# Reshaping a minibinder against TsaE

The surface covered by this 78-residue minibinder is a largely acidic face of the tRNA threonylcarbamoyladenosine biosynthesis protein TsaE from Nisaea, formed by helices and adjoining loops. All structures and binding outcomes here were computed, not measured.

Target sequence: MSESLAAAGLHIAGQEETEALAWICADLAGPGSCFLLSGGLGAGKSTFARAFIRYLLGDDEEVPSPTFTLVQQYGPFDKGGQEVEIWHADLYRIGDPDEILELGLDEAFETAICLVEWPDRLGSFAPPDAVVLHFEICDGDPAEDGERAVALSLPERLRPDYEEAFDEAVFDVVWIE

Starting binder: MSREKRREKTELYLKVAREKLYRKLRRNKKFRKLSEEDQQWIRDIVDEILAEGGKRDINVRDLYNFIVPLIEYIVENL

Computed backbone of the complex, before any changes:
Amino acid sequence: MSESLAAAGLHIAGQEETEALAWICADLAGPGSCFLLSGGLGAGKSTFARAFIRYLLGDDEEVPSPTFTLVQQYGPFDKGGQEVEIWHADLYRIGDPDEILELGLDEAFETAICLVEWPDRLGSFAPPDAVVLHFEICDGDPAEDGERAVALSLPERLRPDYEEAFDEAVFDVVWIE
Amino acid sequence: MSREKRREKTELYLKVAREKLYRKLRRNKKFRKLSEEDQQWIRDIVDEILAEGGKRDINVRDLYNFIVPLIEYIVENL
């Protein structure tokens, strides 16, 4: 069965708004949530992931890049009365999709909150109900305070909560009807 | 959603609005030329309005839209 998806676009300005977007997503996340983060180098994926993790675990949490380790695990911690882990994966260096099974990501997708950078490497392992964020640098300047366009895809069942949060947090989101 | 959960979400939205307002200030040339004391005073005004609006359950987007022209006016006239 296919998942019914909603799609939207938004513009964010600078590192602070990338972090704020991450806080909203982290607040809405629970066991089994998966966030697929795509975009080029410097587009905001790692900034998003770090802010997401620190929102849930504390501002002083060390969030090392998982570029070489492939996966960093955090927790378990309590969220909404449920014990949950965060798995932060960077799949840039993965050569064979069967490595997804070796890392345990397939099981993590069912039970943990997952943040996956370079998700194209997942192939058929990509959860059909993932929240997808594609970051693109706008208008030349890649500085951290420059503008990004974000393409968003998520299950329709999640749209009301995300739409409400984005509206109240002063993100101007354009949903594709 | 419980009342407690709604208050927690409102606090998140106020935090996001504050960061957006701080960014607007940081990008303003006249603000950047103000003394550190004046810069902090303007940030304090933002924080006080957001805190008071949050206590009164005012919609965060409405607070943001009120604060933006106010801080622009203050910066232009200091």

The binder's helix 1 lay across target A20 and W23, with basic residues reaching acidic groups on either side. From helix 4, R61 and Y64 met target V170. Each candidate carried swaps in the binder and was compared with the baseline, the best design up to that point.

## 1. T10Q + K15E + I74L

Benchmarked against the baseline, T10Q + K15E + I74L ranked far lower for predicted binding. No reliable pose emerged. Binder T10 (helix 1) and I74 (helix 4) had made no lasting target contact, whereas K15 had rested on target W23. Reversing its charge near an acidic surface was a plausible, unisolated cause.

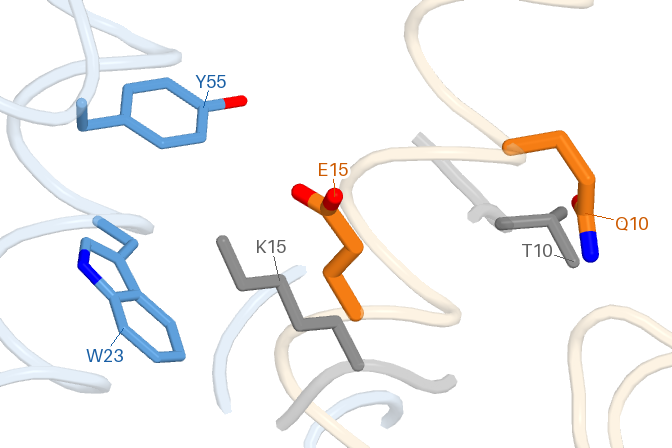
K15E and T10Q on the earlier pose near target W23 and Y55, with old side chains gray, new ones orange and target residues blue. Dashes in these pictures mark polar contacts in a single prediction; the text follows the consensus of the predictions, so the two can differ.

## 2. V16G + N59D

With V16G + N59D, recognition of the target was predicted to stay about the same. Binder V16 had packed against target A20, W23 and A169; glycine only grazed E16 and E17. Loop residue 59 lost a faint touch on target E168. The pose shifted: binder L12 left target I24, D27 and Y55, while K5 reached Y55 and E8 met W23, perhaps compensating. The baseline stayed.

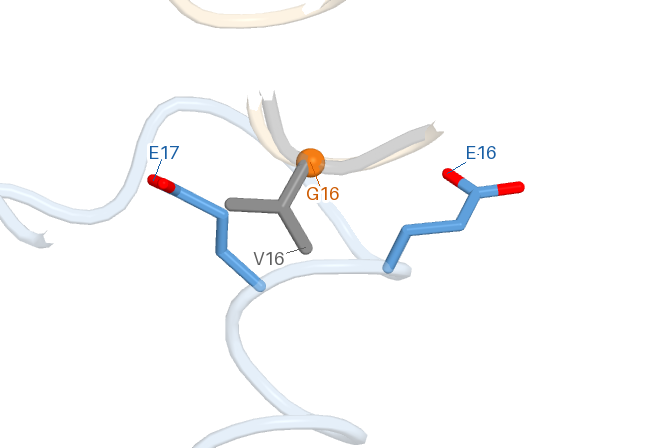
V16G near target E16 and E17, with the old binder laid onto the new pose.

## 3. L12R + N59D

Judged against the baseline, L12R + N59D had a looser modelled hold. Its placement was uncertain. Binder L12, on helix 1, had nestled against target W23, I24, D27 and Y55. Since N59D had appeared in a neutral candidate, putting charged arginine into this mostly nonpolar patch was the likelier problem.

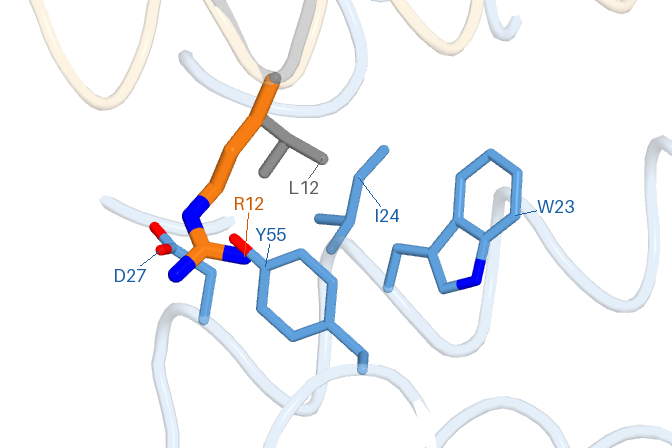
L12R on the earlier pose beside target W23, I24, D27 and Y55.

## 4. L12M + K15R + K20V

L12M + K15R + K20V ranked far below the baseline for predicted binding. It found no dependable pose. The first two swaps altered side chains touching target W23. Binder K20 had formed a salt bridge with target E17, hydrogen-bonded to the V170 backbone and packed against F171. Short, nonpolar valine could supply neither polar bond, though any of the swaps might have contributed.

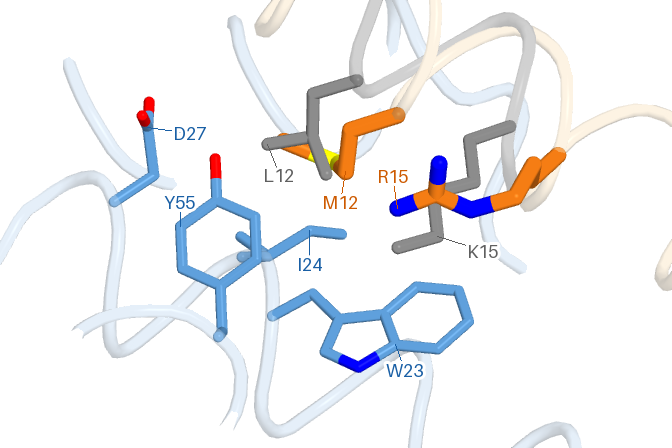
L12M and K15R near target W23, I24, D27 and Y55.

## 5. T10Y + V16L

Making T10Y + V16L was predicted to improve recognition, and this became the baseline. Binder Y10, like threonine, had no lasting contact. L16 packed against target E16 and E17 instead of A20, W23 and A169. The pose shifted much as in candidate 2, with binder K5 hydrogen-bonding to the target Y55 backbone and L12 leaving its original patch. Leucine may have supported this arrangement better than glycine, but Y10's share was unknown.

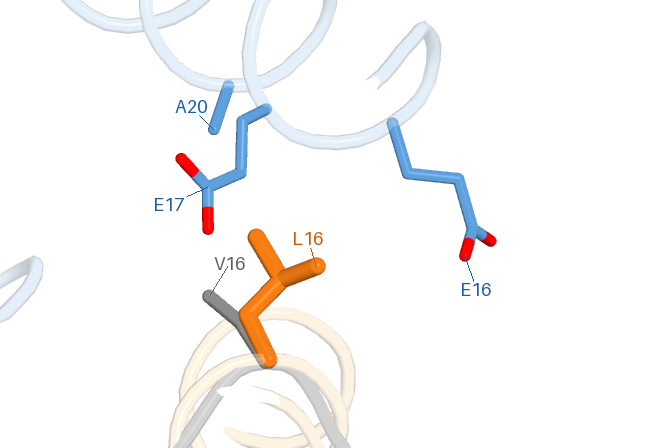
V16L near target E16, E17 and A20, with the old binder laid onto the new pose.

## 6. R23G + R27N

Against the new baseline, the modelled hold of R23G + R27N was looser. On helix 1, R23 had touched target A13 and paired with E17, while R27 had paired with target E147. Neither replacement kept a steady contact, suggesting that long, positive side chains suited this acidic edge.

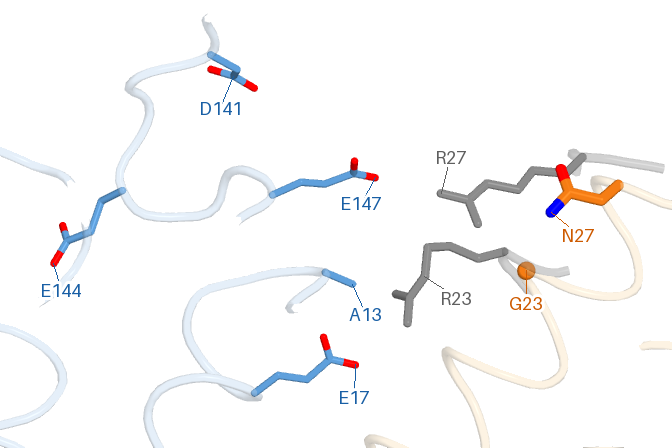
R23G and R27N with target A13, E17, D141, E144 and E147.

## 7. E19S + K20F

E19S + K20F ranked higher than the baseline for predicted binding and replaced it. Binder E19 had sat near the like-charged target E16; serine removed that clash and brushed E17. F20 gave up lysine's salt bridge with target E17 but packed against E17, V170 and F171. Binder L12 also gained target E16 and E19, and L16 gained A20. Both reduced repulsion and aromatic packing could have helped.

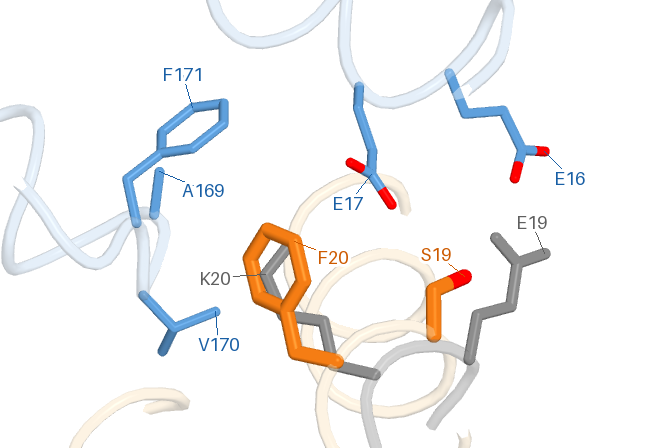
K20F and E19S with target E16, E17, A169, V170 and F171.

## 8. L16V + L21A

With L16V + L21A, recognition was predicted to deteriorate sharply. Binder L16 had spanned target E16, E17, A20 and F171; valine returned to A20, W23 and A169. The pose slid toward the original, with binder L12 back on target I24, D27 and Y55, and K5 losing its hydrogen bond. Position 21 in helix 1 had no steady target contact either way. The baseline stood.

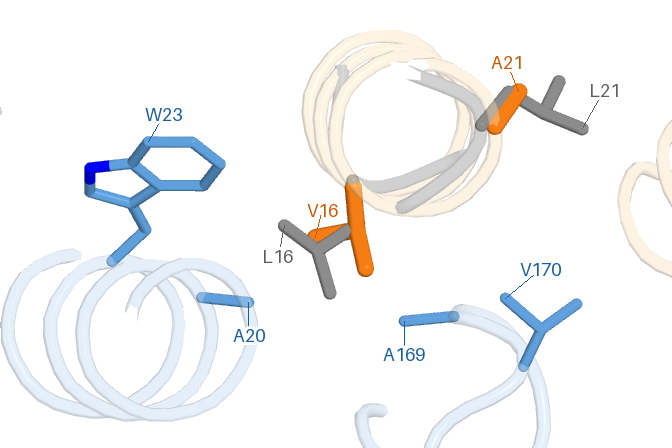
L16V and L21A with target A20, W23, A169 and V170, the old binder laid onto the new pose.

## 9. L16V + F66Y

Judged against the baseline, L16V + F66Y had a much looser predicted hold. Binder V16 settled on target A20 and A169, and the same backward slide occurred. Position 66 in helix 4 stayed off the interface. The shared swap suggested that valine allowed the slide in these backgrounds, although it was never tested alone.

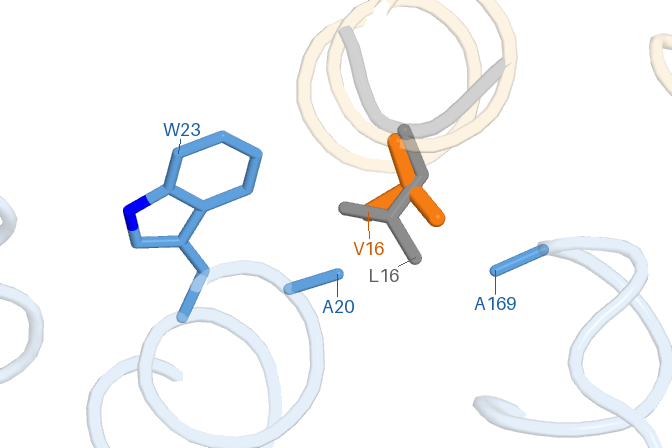
L16V near target A20, W23 and A169, with the old binder laid onto the new pose.

## 10. K5R + R23Q

K5R + R23Q ranked far lower for predicted binding. No trustworthy pose was obtained. Both sites lay on helix 1: K5 had packed and hydrogen-bonded at target Y55, and R23 had paired with target E17 and touched E144. Glutamine's lack of charge fitted the loss in candidate 6, but the bulkier arginine tip at position 5 could also have interfered.

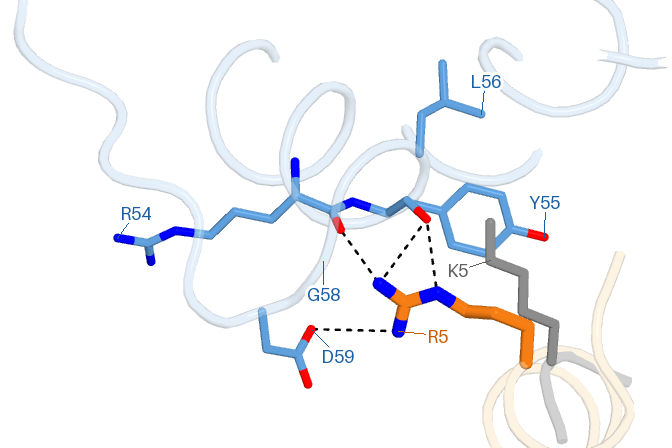
K5R beside target R54, Y55, L56, G58 and D59.

## 11. K15E + F20K

Making K15E + F20K was predicted to weaken recognition greatly. Binder K15 had formed a salt bridge with target E16, which glutamate hardly touched and would tend to repel. K20 regained its polar bonds to target E17 and V170 but lacked phenylalanine's packing on F171. Binder E8 and K9 also lost their packing on target W23. A new salt bridge from binder R61 to target D172 apparently could not compensate.

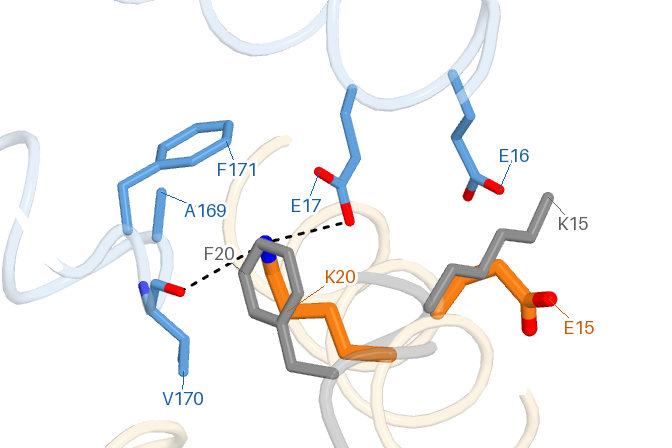
F20K and K15E with target E16, E17, A169, V170 and F171.

## 12. K9E + L12F + A17V

The modelled hold of K9E + L12F + A17V was far looser than the baseline's. Its pose was unresolved. Along helix 1, K9 had packed on target W23 and paired with D27, L12 had fitted among target E16, E19, A20 and W23, and A17 had grazed V170. Repulsion from D27 or crowding by the larger side chains could explain the loss.

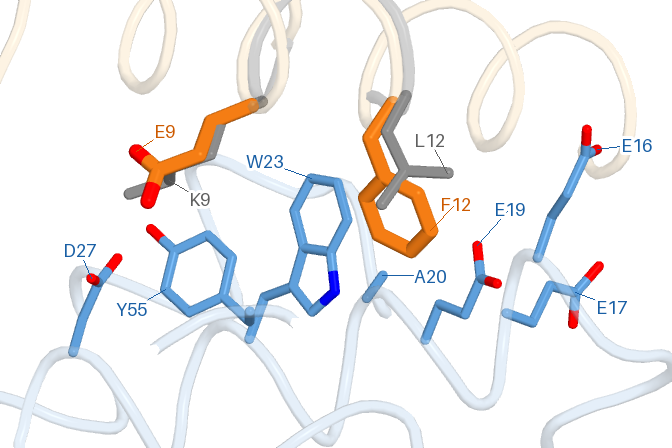
L12F and K9E on the earlier pose with target E16, E17, E19, A20, W23, D27 and Y55.

## 13. F20M + L21A + F66Y

Benchmarked against the baseline, F20M + L21A + F66Y ranked far lower for predicted binding. Binder M20 touched target D172 in place of E17, V170 and F171, and R23 exchanged its E17 salt bridge for contact with target H11. Flexible methionine may have filled the ring's site poorly. However, the other swaps, both without steady target contact, had each appeared in an earlier loss and might have disturbed the binder's fold.

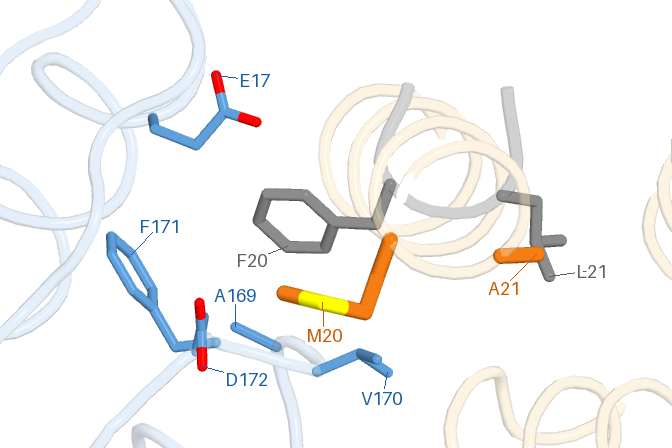
F20M and L21A with target E17, A169, V170, F171 and D172.

## 14. M1D + L12M + L16P

With M1D + L12M + L16P, recognition was predicted to fall steeply. No convincing pose remained. Binder M1, in the terminal loop, had only skimmed target D27 and Y55, while both leucines had packed around target E16 and A20. Proline in the middle of helix 1 probably disrupted its backbone hydrogen bonding, though the swaps were not separated.

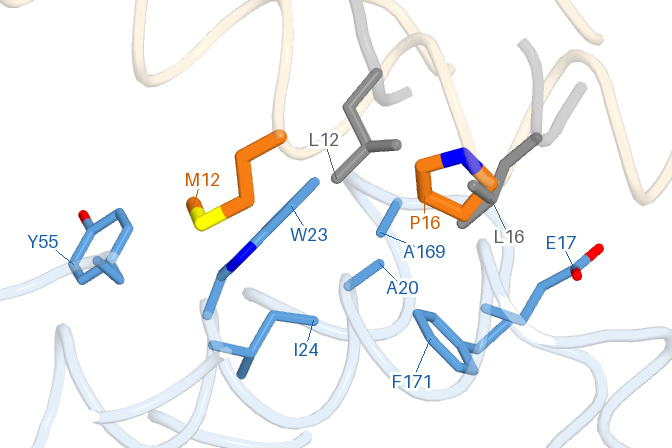
L16P and L12M with target E17, A20, W23, I24, Y55, A169 and F171.

## 15. L16V + D57N + V60P

Judged against the baseline, L16V + D57N + V60P had a firmer predicted hold and was kept. This time binder V16 stayed on target E16 and E17. Loop residue 57 made no lasting contact, and P60, like valine, merely brushed target V170. Binder Y13 gained target A20, A17 packed on V170, and S19 hydrogen-bonded to E17, while K15, R23 and R27 lost their previous salt bridges.

The contacts did not explain why valine now fared differently. Removing a negative charge, or placing proline at the start of helix 4, where it is usually tolerated, may have helped.

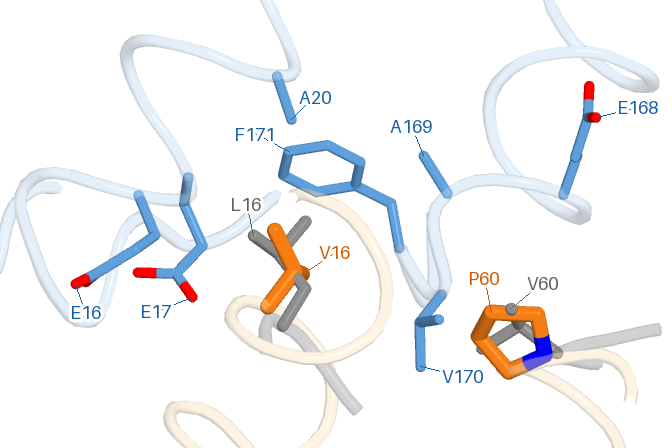
L16V and V60P with target E16, E17, A20, E168, A169, V170 and F171.

## The resulting design

Candidate 15 was the best overall, with a confidently modelled interface and predicted binding far better than the start's. It carried T10Y + E19S + K20F + D57N + V60P, with position 16 back at valine.

Final binder: MSREKRREKYELYLKVARSFLYRKLRRNKKFRKLSEEDQQWIRDIVDEILAEGGKRNINPRDLYNFIVPLIEYIVENL

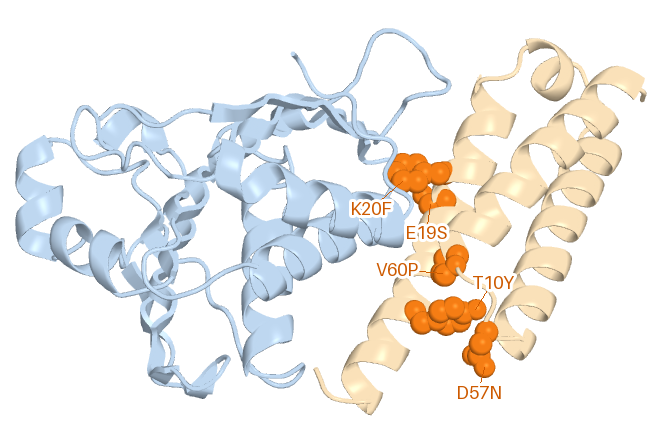
The final complex, with the target pale blue, the binder pale orange and side chains that differ from the start as orange spheres.

## What the target wants

The predictions favored nonpolar packing along helix 1, flanked by positive charge, though every swap was tested in company. Binder position 12 did best as leucine beside target A20 and W23, and position 20 as phenylalanine against target V170 and F171. Position 16 suited leucine or valine depending on the background, and position 19 favored small, neutral serine near target E17.

Around that center, the best model placed binder K5 at target Y55, K9 at D27, K15 at E16, and R23, R26 and R27 at the loop bearing E144 and E147. Binder Y13, R61 and Y64, never varied, met the target's D167 to D172 stretch.

The predictions argued against acidic residues at binder positions 9 and 15, removing the charge at 23, replacing L12, and proline within helix 1. They also favored caution with L21A and F66Y, which appeared only in much weaker predicted binders despite lying off the interface.